Reshaping a minibinder against a Streptomyces polyketide synthase

The target, a polyketide synthase from an unclassified Streptomyces, or possibly one domain of it: MSSNIHPHSQEGLEAWLAEQIATHVGVPSGQILPDVDFADHGLESVSAFVLCGDIETYLDLAIEPTAAWDHPTVRALAQYLRGQLDLRDGPELSGLGSAKDHGGAGS

The starting minibinder: SFPAPRAHKVGWMEDIYNEFKQMVEEHPEAEGLKEKLEEIGKVVERAKKAKTEEELAALVEEFVRLAFEFLAIYAEVLAEEARRNGLQ

The site centres on a hydrophobic patch formed by target V46, F49, P65 and W69. From the binder's first helix, W12 and I16 lie against F49 and W69, F20 and M23 cover V46, and E19 hydrogen-bonds to the target backbone at S45 and V46. From its third helix, V64, A67, F68 and L71 gather around target F49.

All structures and outcomes here are computed rather than measured, with each effect resting on how a predicted interface is rated. Each round applies replacements to the incumbent, the best design so far, and is judged against it. The replacements come in pairs, so their individual effects are uncertain.

Round 1 tries F2→S + L71→F, and predicted affinity falls sharply. Binder F2, in a loop, only grazes target D70, and serine finds no lasting partner. On the third helix, L71 rests against target F49, while phenylalanine also reaches V46 and V50. The wider contact does not explain the loss, though it shows that touching more need not mean fitting better.

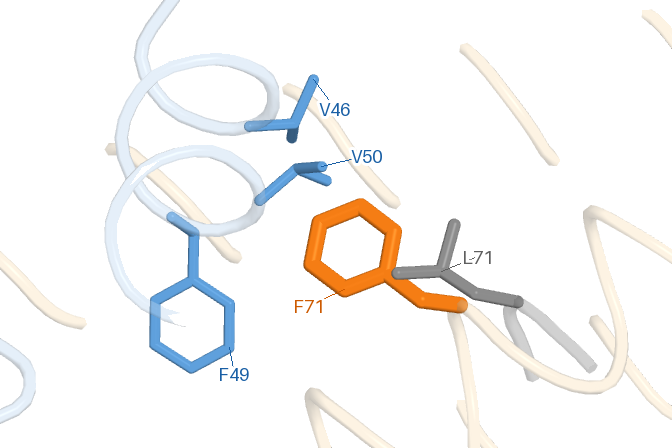
L71→F beside target V46, F49 and V50, with the old side chain gray, the new one orange and target residues blue. Each close-up shows one of several predicted models, with close polar atoms joined by dashes; the discussion ignores those that don't recur across predictions.

In round 2, D15→A + F68→R is predicted to strengthen binding. Binder D15, on the first helix, hardly meets target S45, whereas alanine settles against W69. Arginine keeps the contact that F68 had with target F49 and adds a salt bridge to E56. Its long stem and charged tip plausibly suit a spot where hydrophobic surface borders an acid. Both replacements enter the incumbent.

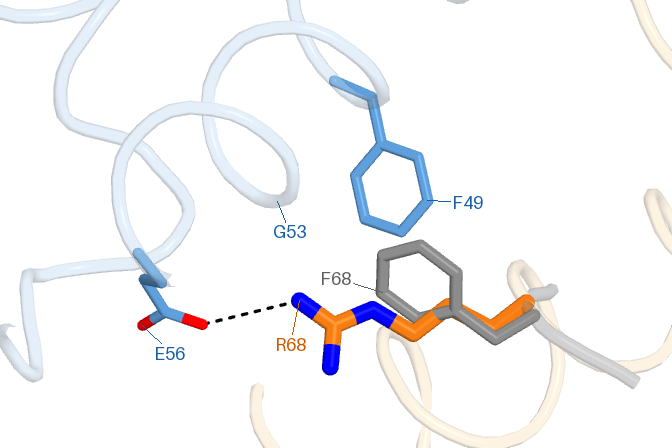
F68→R with target F49, G53 and E56.

Round 3, H8→V + L71→W, is predicted to weaken binding greatly. Binder H8, on the first helix, leans on target W69 and hydrogen-bonds to W69 and D70. Valine cannot make those side-chain bonds and loses touch. Tryptophan at 71 keeps the incumbent's contact with target V46 but trades F49 for V50. Binder V60 newly meets target P65, apparently too little compensation.

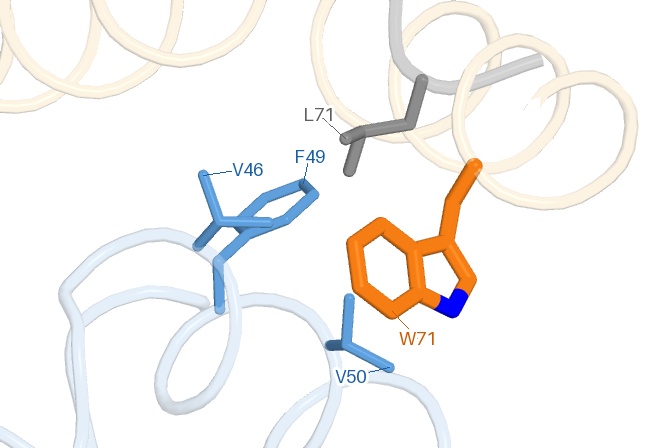
L71→W with target V46, F49 and V50.

With E19→M + R68→F in round 4, predicted affinity drops steeply. The model cannot place this variant reliably, so its contacts are unknown. Methionine lacks the carboxylate with which E19 can accept hydrogen bonds from the target backbone, and restoring F68 removes the charge that pairs with target E56. Either loss could matter.

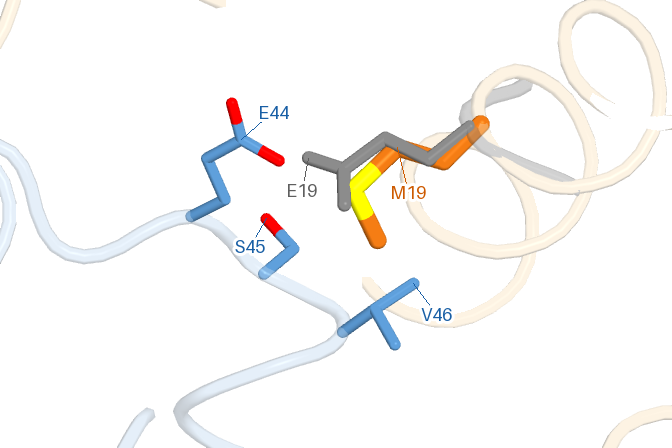
E19→M laid onto the earlier design's pose, near target E44, S45 and V46.

Round 5 brings A15→L + L71→V, which is predicted to diminish binding substantially. Leucine at 15 fails to keep alanine's contact with target W69, and the shorter valine at 71 touches V50 instead of V46 and F49. Binder I16 also leaves target F49, and E19 loses its bond to the S45 backbone. Binder K9 gains a salt bridge to target E64 and contact with T66, but these outlying gains seem not to repay a loosened centre.

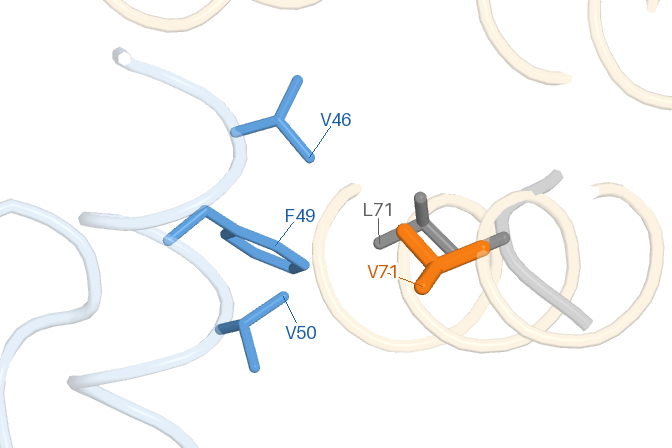
L71→V with target V46, F49 and V50.

For round 6, E19→D + V64→L, the prediction is much weaker binding. Aspartate keeps the backbone bonds to target S45 and V46, and leucine keeps valine's contacts with target F49 and P65. Yet the binder shifts, with W12 leaving target F49 and L71 reaching V50. Even conservative changes in length may move a helix when the same partners must still be reached.

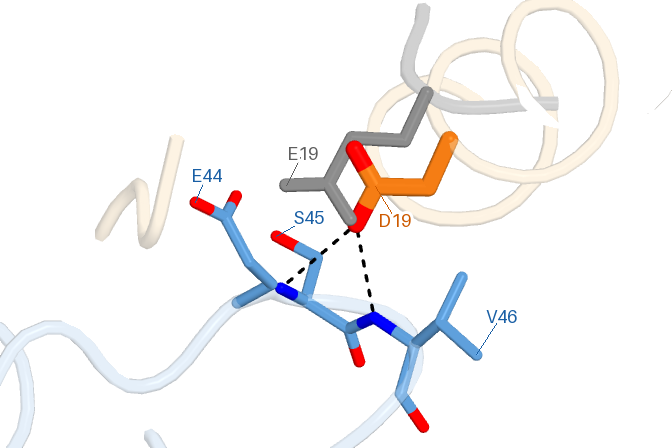
E19→D with target E44, S45 and V46.

Round 7 pairs F20→W + R68→F, and predicted affinity falls a long way. Binder F20 covers target V46, while the larger tryptophan instead meets F49 and hydrogen-bonds to S45. F68 touches target F49 and P65 but cannot bridge to E56. Binder E19 also loses its hold on target V46, and W12 leaves P65, suggesting that the new rings disturb their neighbours' fit.

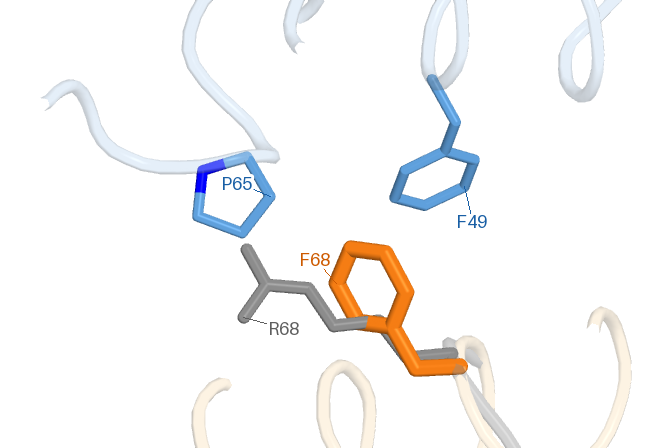
R68→F near target F49 and P65, with the old binder laid onto the new pose.

In round 8, H8→L + A67→F is predicted to weaken binding severely. No trustworthy arrangement of the complex emerges. Leucine cannot reproduce histidine's hydrogen bonds to target W69 and D70. Binder A67 already touches target F49 with just a methyl group, so there may be no room for a ring.

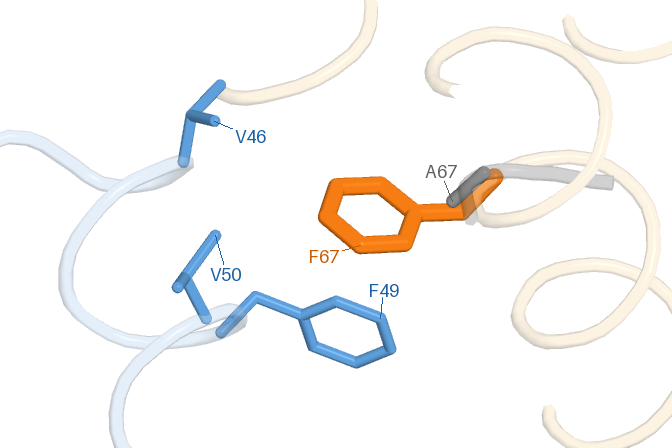
A67→F with target V46, F49 and V50.

Round 9 tests K9→Y + E61→A, and predicted affinity rises. Binder K9, on the first helix, only brushes target E64, whereas tyrosine rests against T66, perhaps offering a broader, less flexible surface. Position 61, on the third helix, has no consistent target contact before or after. It could still contribute, since alanine favors helices and removes a negative charge near an acidic site. Both replacements are carried forward.

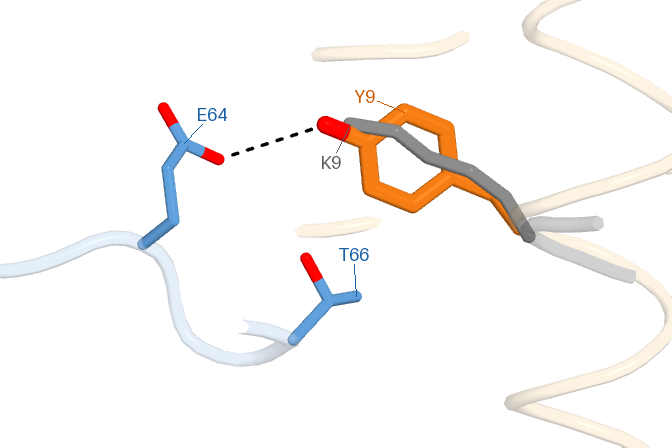
K9→Y with target E64 and T66.

Y9→S + A67→Q, in round 10, is predicted to diminish binding greatly. The model finds no dependable placement. Serine is probably too short to cover target T66 as tyrosine does, and glutamine puts a larger, polar group where alanine meets target F49.

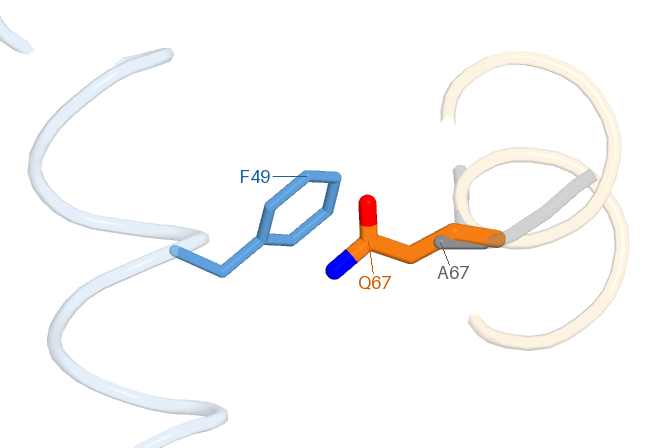
A67→Q laid onto the earlier design's pose, beside target F49.

Round 11 makes W12→Y + M23→I, and predicted affinity declines sharply. Binder W12 spans target F49, P65, T66 and W69. Tyrosine hydrogen-bonds to the P65 backbone and keeps the other contacts except F49. Isoleucine, shorter than M23 and branched, no longer holds target V46. A new hydrogen bond appears to be a poor exchange for this hydrophobic coverage.

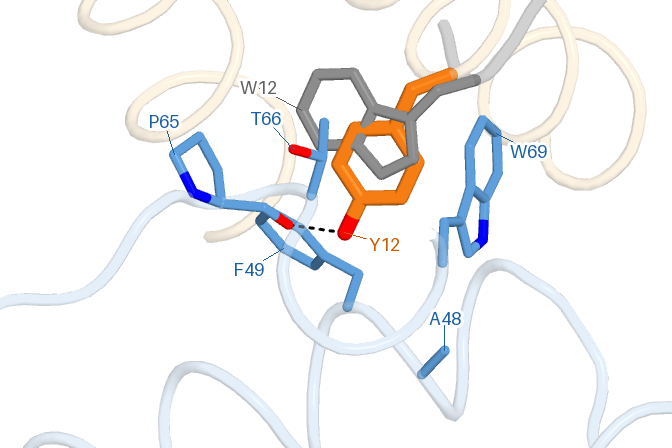
W12→Y with target A48, F49, P65, T66 and W69.

Round 12 combines W12→Y + E19→Y and is predicted to weaken binding drastically. The binder's position is too uncertain for contacts to be read. The pair shrinks the ring that spans target F49 to W69 and puts a bulky one where a carboxylate meets the S45 and V46 backbone, so the first helix may lose both footholds.

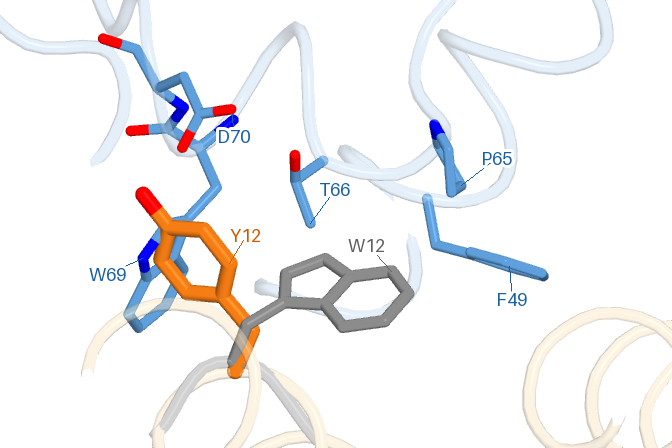
W12→Y laid onto the earlier design's pose, with target F49, P65, T66, W69 and D70.

After W12→F + V64→I in round 13, predicted affinity is far lower. Phenylalanine touches the same target residues as tryptophan, and isoleucine the same as valine. Nearby, binder I16 takes over from A15 against target W69, and E19 no longer rests on E44. These small changes do not account for so large a fall.

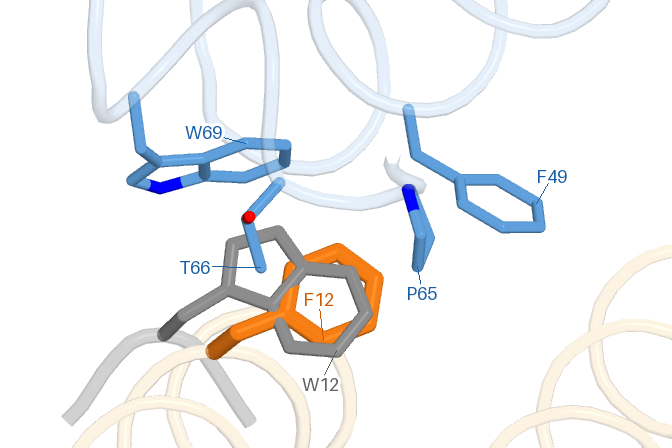
W12→F with target F49, P65, T66 and W69.

Round 14, H8→Y + F20→G, is predicted to diminish binding heavily. The complex cannot be modelled with confidence. Tyrosine can hydrogen-bond, but may be too long to meet target D70 as H8 does. Glycine removes the ring covering target V46 and tends to destabilize a helix.

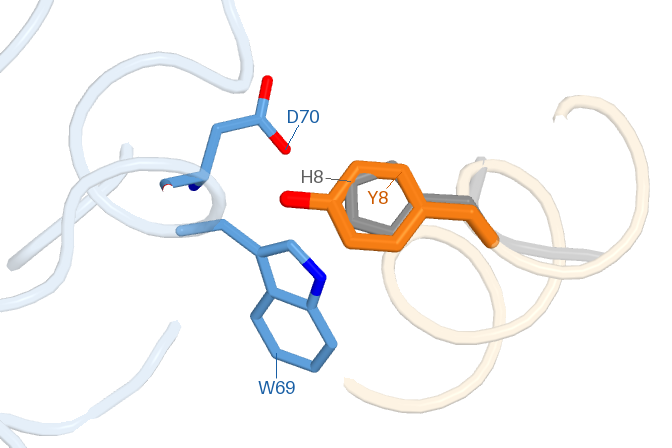
H8→Y laid onto the earlier design's pose, near target W69 and D70.

In round 15, W12→F + A67→N sends predicted affinity down steeply. No credible binding position is found. Phenylalanine offers less surface than W12 to the target's hydrophobic patch, and asparagine, a polar residue and poor helix former, replaces the methyl group against target F49.

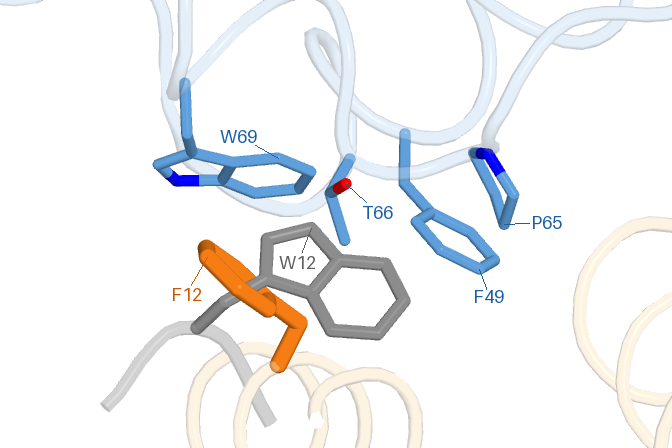
W12→F with target F49, P65, T66 and W69.

Round 16 introduces E19→H + V64→A, and binding is predicted to weaken greatly. Binder E19 sits close to the like-charged target E44, and histidine turns that repulsion into a hydrogen bond while still touching V46. However, the backbone bonds to S45 and V46 disappear. Alanine at 64 still meets target F49 and P65, but binder R68 loses its bridge to E56. Relieving the repulsion seems worth less than what is given up.

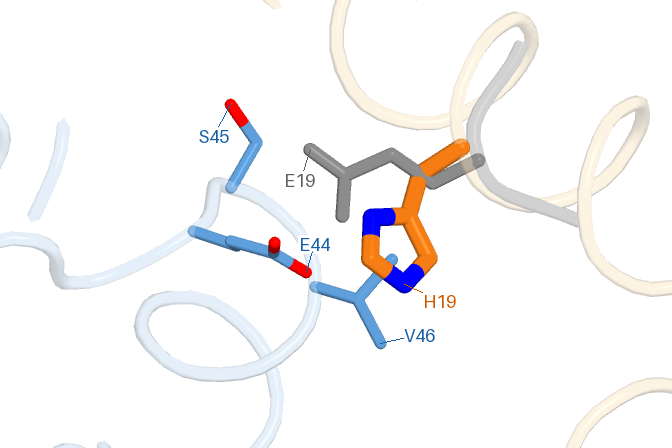
E19→H with target E44, S45 and V46.

With H8→D + L71→K in round 17, predicted affinity falls sharply. The model offers no reliable complex. Aspartate would face the like-charged target D70 where histidine makes a hydrogen bond, and lysine would bring a charge to leucine's hydrophobic seat against target F49.

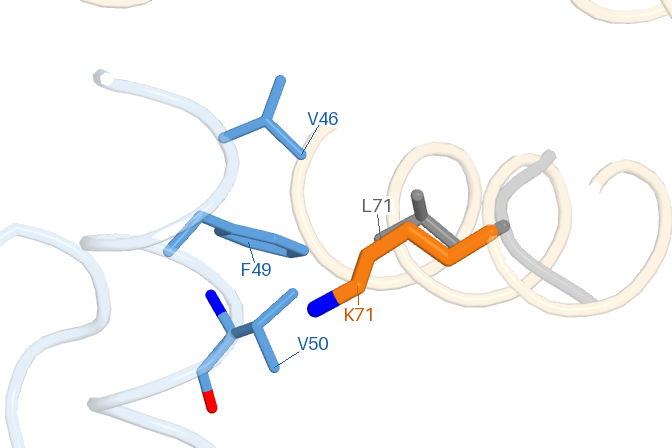
L71→K laid onto the earlier design's pose, with target V46, F49 and V50.

The best design overall is the incumbent from round 9, carrying K9→Y + D15→A + E61→A + F68→R. It is predicted to bind more strongly than the start, and its interface is modelled with confidence.

Its sequence: SFPAPRAHYVGWMEAIYNEFKQMVEEHPEAEGLKEKLEEIGKVVERAKKAKTEEELAALVAEFVRLAREFLAIYAEVLAEEARRNGLQ

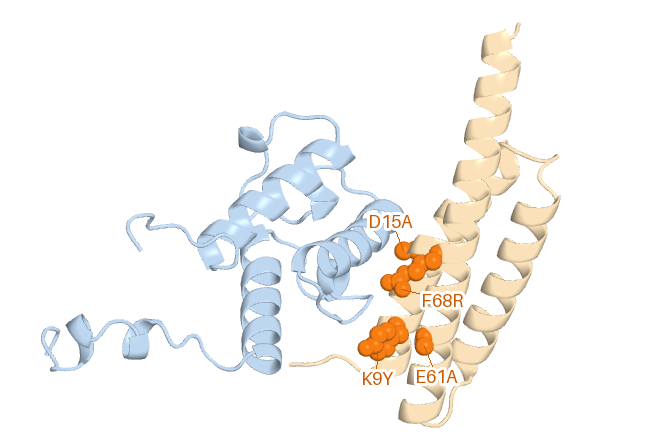
The final complex, with the target pale blue, the binder pale orange and side chains that differ from the start as orange spheres.

Against this target, the predictions favor a closely fitted hydrophobic centre. On the binder, that means a broad tryptophan at 12 spanning target F49 to W69, mid-sized I16, V64 and L71 with a small A67 around target F49, and F20 and M23 over target V46. Around it they favor histidine at 8 for target D70 and glutamate at 19 for the S45 and V46 backbone, despite the nearby E44.

The predicted gains come at the rim, with arginine at 68 reaching target E56, alanine at 15 against target W69 and tyrosine at 9 against target T66, accompanied by alanine at 61. Though no replacement is tested alone, the predictions argue against resizing the central side chains, placing polar groups at 67 or 71, or giving up the hydrogen bonds of binder H8 and E19.